# A nanobody against an Intrasporangiaceae N-acetyltransferase domain-containing protein

The target is an N-acetyltransferase domain-containing protein from Intrasporangiaceae.

Target sequence: MPSESQPLVTPIGPDDREWVANILVQEWTSTAVARRGELVEAAGLPGYVARLGGRPVGLVLVDVRDREYEVVAISTTAQRRGIGRALMERCFAEARATACRRVWLVTTNNNIAAIAFYQHVGMDLQALHRHAVRMSRSLKPTIPLRGATGVAIDHELEFELLLPS

Starting nanobody, numbered sequentially along the chain: QVKLQESGGGLVQPGGSLRLSCASSVPITSLRSMGWYRQAPGKQRELVAGITSGGSTNYADSVKGRFTISRDDAKNTVFLQMNSLTTEDTAVYYCNAKLKWQGEDVEYWGQGTQVTVSS

Modelled complex:
Amino acid sequence: MPSESQPLVTPIGPDDREWVANILVQEWTSTAVARRGELVEAAGLPGYVARLGGRPVGLVLVDVRDREYEVVAISTTAQRRGIGRALMERCFAEARATACRRVWLVTTNNNIAAIAFYQHVGMDLQALHRHAVRMSRSLKPTIPLRGATGVAIDHELEFELLLPS
Amino acid sequence: QVKLQESGGGLVQPGGSLRLSCASSVPITSLRSMGWYRQAPGKQRELVAGITSGGSTNYADSVKGRFTISRDDAKNTVFLQMNSLTTEDTAVYYCNAKLKWQGEDVEYWGQGTQVTVSS
């Protein structure tokens, strides 16, 4: 017998938009995401919501340009339940179905849990953008100088999953 | 980086009142919570009052009914109204802000403002 409910992952719909905006503000201080020297308004982006028992427990927001499938933001409120993997696997499936060349994303050097997580779901490090957070912080001043462990937040790490053409 | 600046401290007689202000360099609507802590000489820093982004407040038992925390989002400022002060309220008062970033809680502290209650 299944010992736990599996998350249900569905595309973000209009009824989800207020919840998406609230999570972005609560988890990242605003609905804008700063990375690679750009500030991207994320609350209206397409993506997926994960639910357990009807309750939203995770989201992923994506931006697709020129067959490049970017994961702009991913958040879960329930850890160690496979929700992040379920969201990323849905993104991988969509990117394949729409013939994207890769799925890619950026995280920062201090975010050890995310660095491990992206590799566990099959992504690989493509580039280190040294000191890139300095520009991101000038665009979004709430970005801290140091993470919770005291490690400086200073570099952007680009991860990717290359997709067969 | 969030920066916090306290003001409003000073010398006051017992039974008097003071209003502390804490200005934030970023919109306080982007923060999960703000609050006031105090530290008297030789004592540990203790929570005085907190306020969440949703407006919920909490107070230390020793100040309930005498102190009121409030916020003005347009001014990016949090206030502590302190009434019926006693000598036991003498301390350095510190503003605190908390935000979540990448799943982690990050705290910011001001430099503190001295409150002295004496005859």
């Amino acid at each position: 017998m299944p010992s736990e409910s599996q998350p249900l992952v569905t595309p973000i719909g209009p009824d989800d938009r207020e919840w998406v905006a609230n999570i972005l503000v609560q988890e990242w201080t605003s609905t804008a995401v700063a990375r690679r020297g750009e500030l991207v308004e994320a609350a209206g982006l397409p993506g997926y919501v994960a639910r357990l028992g009807g309750r939203p427990v995770g989201l992923v927001l994506v931006d697709v340009r020129d067959r490049e499938y970017e994961v702009v933001a991913i958040s879960t409120t329930a850890q160690r339940r496979g929700i992040g993997r379920a969201l990323m696997e849905r993104c991988f499936a969509e990117a394949r179905a729409t013939a994207c060349r890769r799925v890619w994303l950026v995280t920062t050097n201090n975010n050890i849990a995310a660095i491990a997580f992206y590799q566990h779901v099959g992504m690989d490090l493509q580039a280190l953008h040294r000191h890139a957070v300095r520009m991101s912080r000038s665009l979004k001043p709430t970005i801290p100088l140091r993470g919770a462990t005291g490690v400086a937040i200073d570099h952007e790490l680009e991860f990717e999953l290359l997709l067969p053409s | 980086q969030v920066k916090l600046q306290e003001s409003g401290g000073g010398l006051v007689q017992p039974g008097g009142s003071l209003r502390l202000s804490c200005a934030s360099s970023v919109p306080i609507t982007s923060l999960r919570s703000m609050g006031w802590y105090r530290q008297a000489p030789g004592k540990q820093r203790e929570l005085v009052a907190g306020i969440t982004s949703g407006g919920s407040t909490n107070y230390a038992d020793s100040v309930k009914g005498r102190f009121t925390i409030s916020r003005d989002d347009a001014k990016n400022t949090v206030f502590l109204q302190m009434n019926s002060l006693t000598t036991e309220d003498t301390a350095v008062y510190y503003c605190n802000a908390k935000l979540k970033w990448q799943g982690e809680d990050v705290e910011y502290w001001g430099q503190g403002t001295q409150v002295t209650v004496s005859s």

All structures and effects on binding described here are computed predictions, not measurements.

## CDR3 around the target's Pro144

The first mutant changes the nanobody's tryptophan 101 to tyrosine. This CDR3 residue lies against the target's Trp28, Thr29, Lys140, Ile143 and Pro144. Predicted affinity is about the same, so the starting design remains the baseline, the best design so far. Tyrosine keeps Trp28, Ile143 and Pro144 but loses Thr29 and Lys140, while the nanobody's Val26 gains contact with the target's Pro141. The smaller aromatic ring seems to cover enough of this largely nonpolar patch.

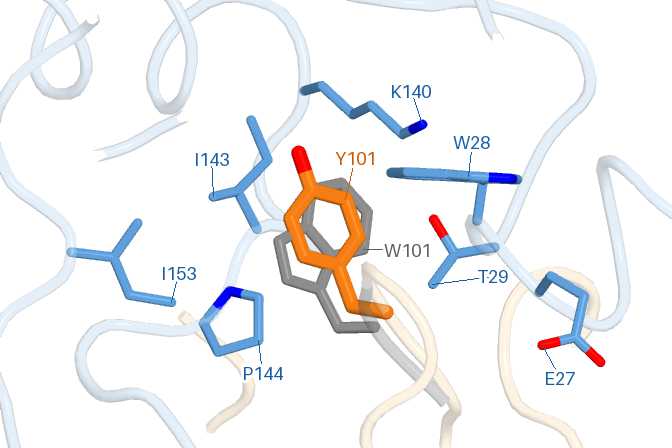
Tryptophan 101 (gray) to tyrosine (orange), with target residues including Trp28, Ile143 and Pro144 in blue. These views use one predicted model apiece and draw its polar contacts as dashes; the text goes by what most predictions agree on, which may be fewer bonds.

Further along CDR3, the next mutation is valine 106 to glutamate. The valine rests on the target's Pro144. Computed binding goes down sharply, and the mutation is discarded. The mutant cannot be placed reliably on the target, so its contacts are unknown. A plausible cause is the cost of stripping water from a carboxylate beside a proline ring, which offers no charge or hydrogen bond in return.

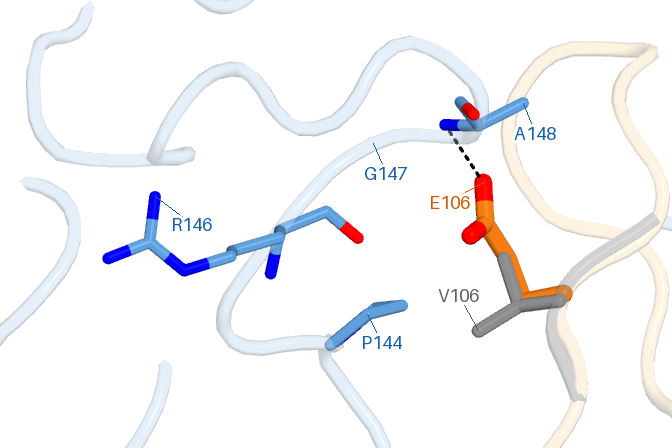
Valine 106 to glutamate, beside the target's Pro144, Arg146, Gly147 and Ala148.

## CDR1 and the flanks of CDR3

In CDR1, the nanobody's arginine 32 only grazes the target's Gln26. Changing arginine 32 to glutamine is predicted to be tolerated, with no gain, and the baseline stays. The glutamine has no lasting contact with the target. Elsewhere, the nanobody's Val26 picks up Pro141, and its Lys100 loses a salt bridge to the target's Glu27. Neither the arginine nor that bridge appears essential.

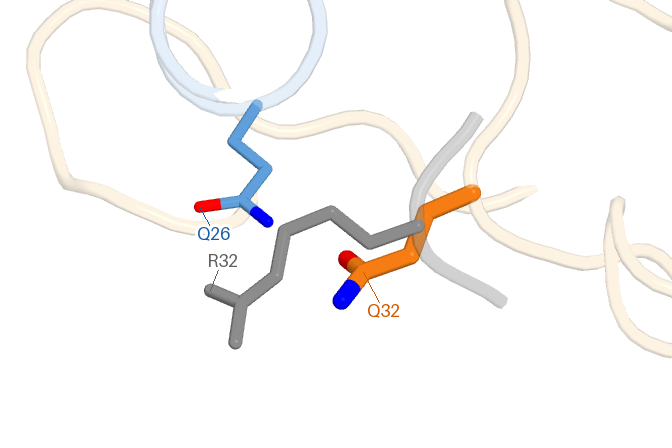
Arginine 32 to glutamine, near the target's Gln26.

The next mutant takes leucine 99 to glycine, removing a CDR3 side chain that leans on the target's Thr29. Predicted affinity falls, and leucine is kept. No dependable bound arrangement emerges. Glycine gives up nonpolar surface and frees the backbone, so lost packing, a looser CDR3 or both could be responsible.

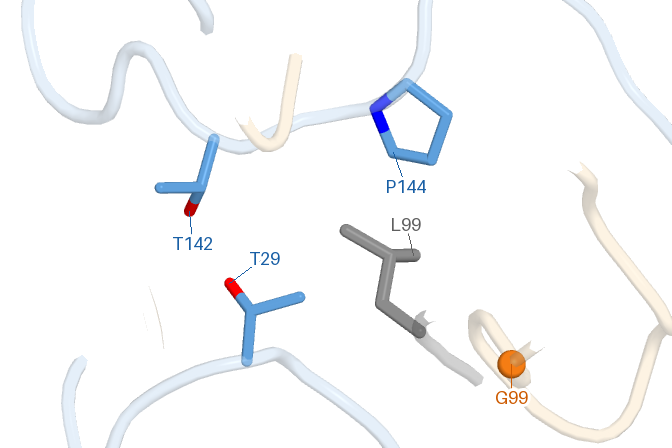
Leucine 99 to glycine, with the target's Thr29, Thr142 and Pro144.

At the other end of CDR3, the nanobody's tyrosine 108 is changed to glycine. The tyrosine makes only glancing contact with the target's Pro144. The mutation is predicted to be damaging and is dropped. The mutant's position on the target is uncertain, and so small a contact hardly explains the loss. The ring may instead support the shape of the nanobody's own loop.

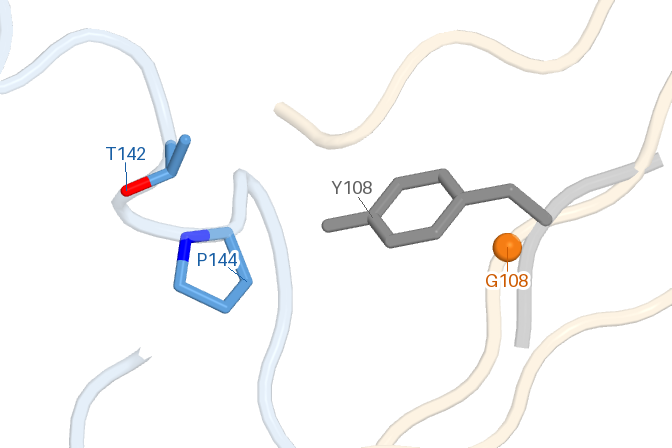
Tyrosine 108 to glycine, near the target's Thr142 and Pro144.

Next comes glutamate 104 to glutamine, at a CDR3 position that sits against the target's Ala148. Predicted affinity is lower, so glutamate stays. Again there is no trustworthy model of the complex. The two side chains have nearly the same shape, which points to a role for the negative charge, although contact with an alanine does not reveal what that role is.

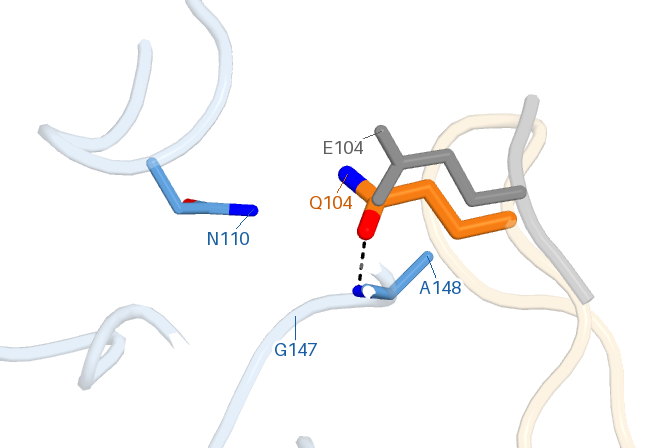
Glutamate 104 to glutamine, with the target's Asn110, Gly147 and Ala148.

## Around the target's Glu27, Thr29 and Asn110

The nanobody's Lys100, in CDR3, lies along the target's Glu27 and forms a salt bridge with it. With lysine 100 changed to asparagine, computed binding holds roughly steady, and the baseline is unchanged. The asparagine gives up Glu27 and hydrogen-bonds to the backbone of the target's Gln26. The nanobody's Gln1 also gains a backbone hydrogen bond with Ile143, and its Leu99 reaches Thr142. These contacts may offset the lost bridge, or the bridge may be worth little, as is common for charge pairs exposed to water.

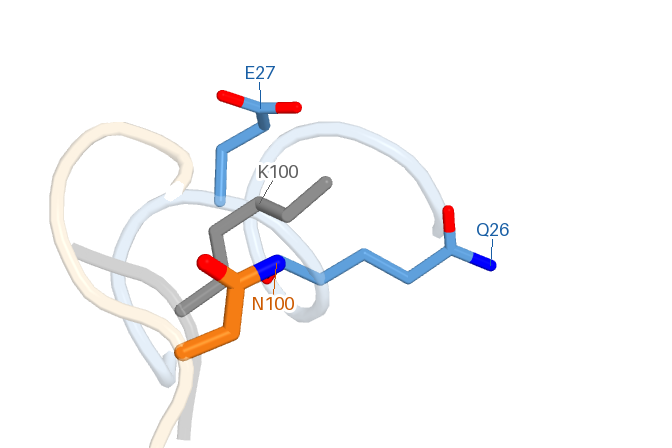
Lysine 100 to asparagine, beside the target's Gln26 and Glu27.

The following mutation is glutamine 102 to leucine. This CDR3 glutamine hydrogen-bonds to the target's Thr108 and Asn110 and touches Asn111. Predicted affinity falls steeply, and glutamine is retained. The mutant has no convincing placement on the target. Leucine is similar in size but its side chain cannot form hydrogen bonds, so it probably leaves these polar target groups without a partner.

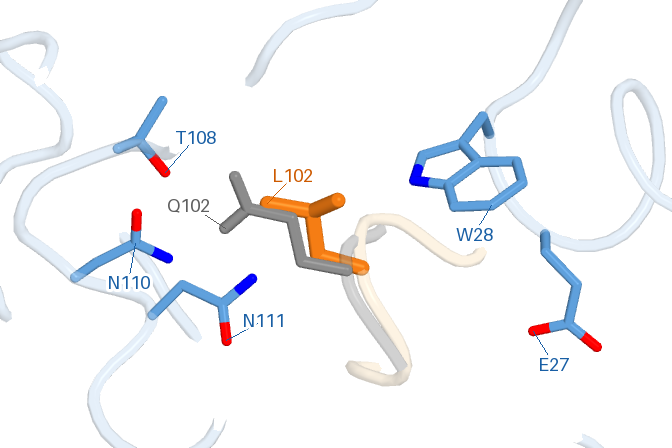
Glutamine 102 to leucine, among the target's Trp28, Thr108, Asn110 and Asn111.

Back in CDR1, serine 30 to proline alters a residue that touches the target's Thr29. Predicted affinity hardly moves, and the mutation is not carried forward. Proline makes the same contact, which suggests that the position needs no hydroxyl and can accept a stiffer backbone.

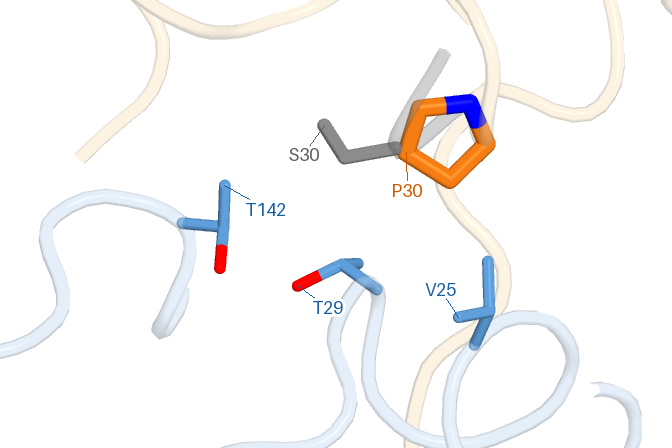
Serine 30 to proline, with the target's Val25, Thr29 and Thr142.

## CDR3 near the target's Ala148

The nanobody's Asp105 just brushes the target's Ala148. Changing aspartate 105 to glutamate keeps the charge and lengthens the side chain by one carbon. Predicted affinity rises, and this mutant becomes the baseline. Glutamate has no persistent contact with the target, so the contacts do not explain the gain. An effect on the conformation of CDR3 is one possibility.

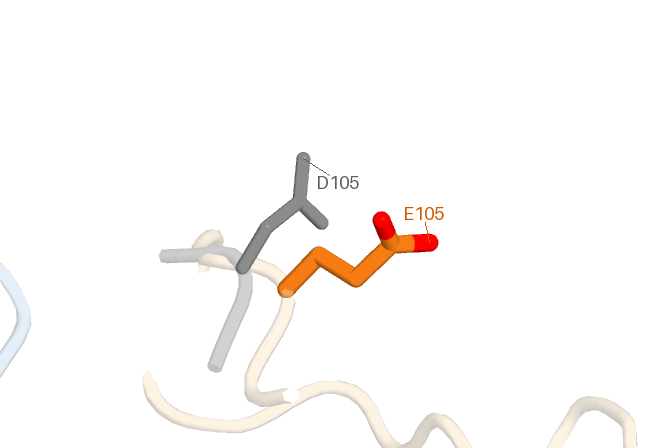
Aspartate 105 to glutamate, with no target residue close enough to be drawn.

On this new baseline, the neighboring Val106 only skims the target's Pro144. Valine 106 to isoleucine is predicted to be advantageous, and it joins Glu105 in the baseline. Isoleucine settles against Pro144, Gly147 and Ala148, and the nanobody's Gln1 adds a backbone hydrogen bond with Ile143. The extra carbon probably improves the fit against this target loop. Together with the glutamate mutant at 106, this suggests a site that favors nonpolar bulk over negative charge.

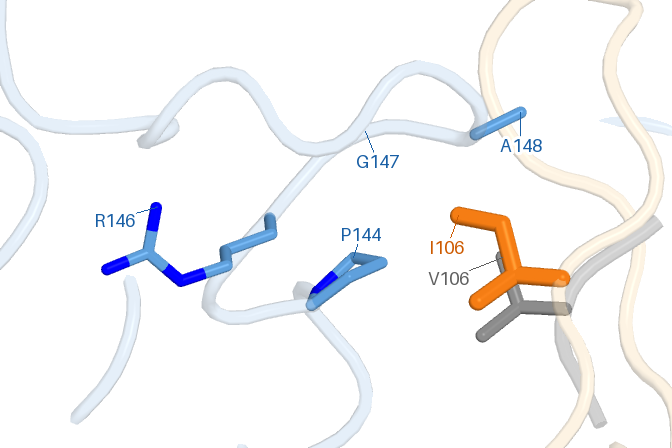
Valine 106 to isoleucine, beside the target's Pro144, Arg146, Gly147 and Ala148.

## The middle of CDR3, and CDR2

Tryptophan 101 to tyrosine is now tried with Glu105 and Ile106 in place. The tryptophan still spans the target's Trp28, Thr29, Lys140, Ile143 and Pro144. Computed binding is essentially level, so the baseline keeps tryptophan. As before, tyrosine holds Trp28, Ile143 and Pro144, hinting that these form the important part of the patch.

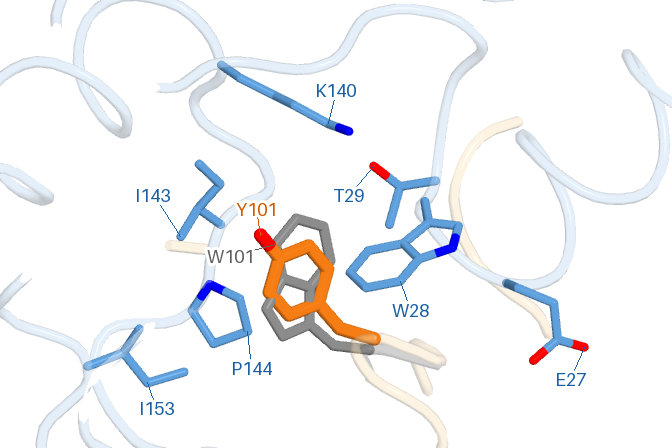
Tryptophan 101 to tyrosine in the updated baseline, with the target's Trp28, Thr29, Lys140, Ile143 and Pro144.

In CDR2, the next mutant changes serine 53 to arginine. The serine makes no regular contact with the target. Predicted affinity is higher, and Arg53 enters the baseline. The arginine lies against Val25, in a target helix. No salt bridge appears, so the benefit may come from reach: arginine's long hydrocarbon stem can cover a nonpolar residue while its charged tip stays in water.

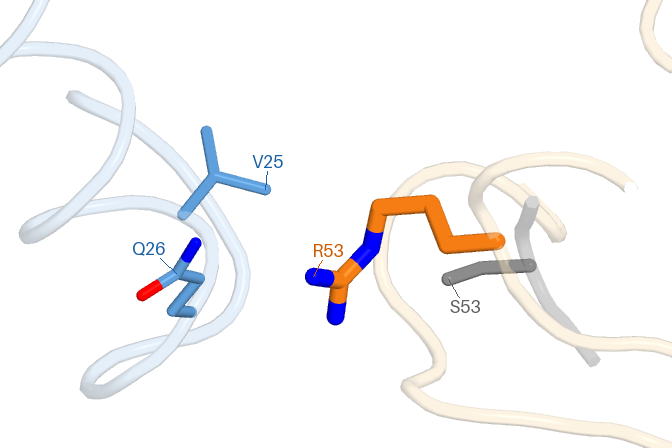
Serine 53 to arginine, near the target's Val25 and Gln26.

Another mutant changes tryptophan 101 to histidine, again replacing the ring that spreads from the target's Trp28 and Thr29 to Lys140, Ile143 and Pro144. Computed binding goes down, and tryptophan remains. Histidine retains only Pro144. Because tyrosine is tolerated, aromatic character alone seems insufficient, and histidine is probably too small and polar to bridge Trp28 and Ile143.

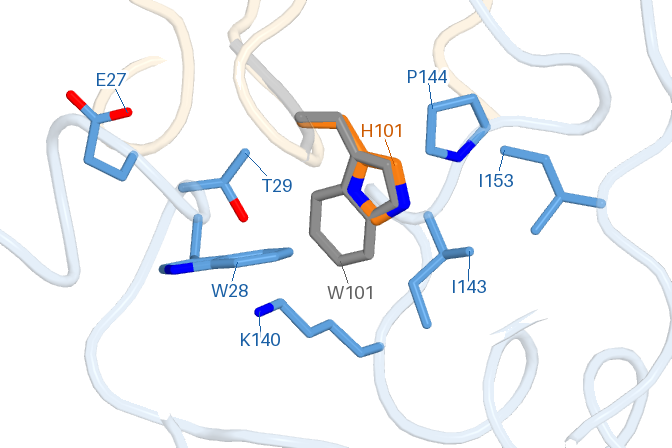
Tryptophan 101 to histidine, with target residues including Trp28, Ile143 and Pro144.

The nanobody's Gly103, in CDR3, makes faint contact with the target's Glu27. Glycine 103 to serine lowers predicted affinity and is not kept. Serine touches Glu27 just as faintly, so the contacts offer no explanation. The loop may need a backbone geometry here that glycine adopts more easily.

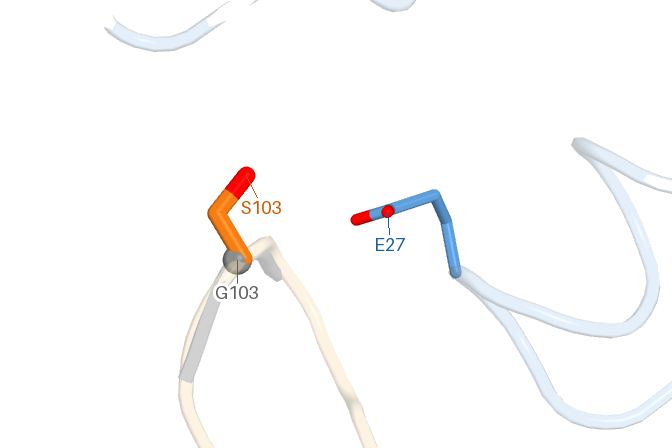
Glycine 103 to serine, near the target's Glu27.

## What this target wants from a binder

The best design carries serine 53 to arginine, aspartate 105 to glutamate and valine 106 to isoleucine. Its predicted affinity is far higher than that of the starting nanobody, though the modelled interface is only moderately confident.

Final nanobody: QVKLQESGGGLVQPGGSLRLSCASSVPITSLRSMGWYRQAPGKQRELVAGITRGGSTNYADSVKGRFTISRDDAKNTVFLQMNSLTTEDTAVYYCNAKLKWQGEEIEYWGQGTQVTVSS

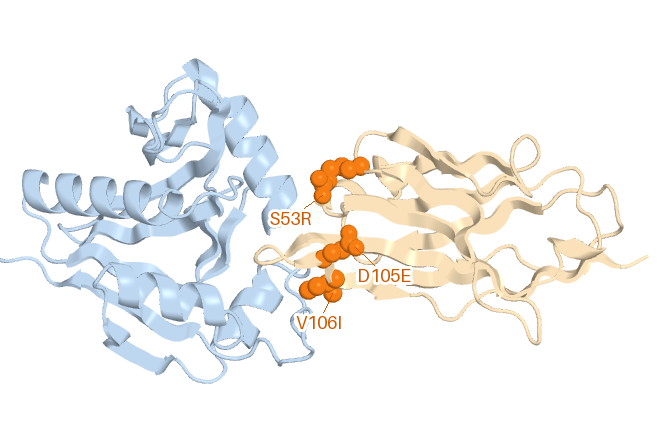
The final complex, with the target in pale blue, the nanobody in pale orange and the mutated side chains as orange spheres.

The predictions favor an interface carried by CDR3. Position 101 needs a large aromatic, tryptophan or tyrosine, to span the target's Trp28, Ile143 and Pro144. Position 102 favors glutamine, which hydrogen-bonds to the target's Thr108 and Asn110. Position 106 favors a branched nonpolar side chain, best of those tried isoleucine, against the target's Pro144, Gly147 and Ala148.

Around this core, the predictions favor the nanobody's Leu99 on Thr29 and Arg53 on Val25, along with glutamate at 104 and 105 for reasons the contacts leave open. Its Gln1 and Val26 also hold the target loop from Pro141 to Leu145, but neither was mutated. Nanobody positions 30, 32 and 100 each accept the one substitution tried.

The mutations most strongly disfavored by the predictions put a negative charge at 106 or a nonpolar side chain at 102. Also to be avoided are histidine at 101, neutral glutamine at 104, serine in place of Gly103, and glycine at 99 or 108.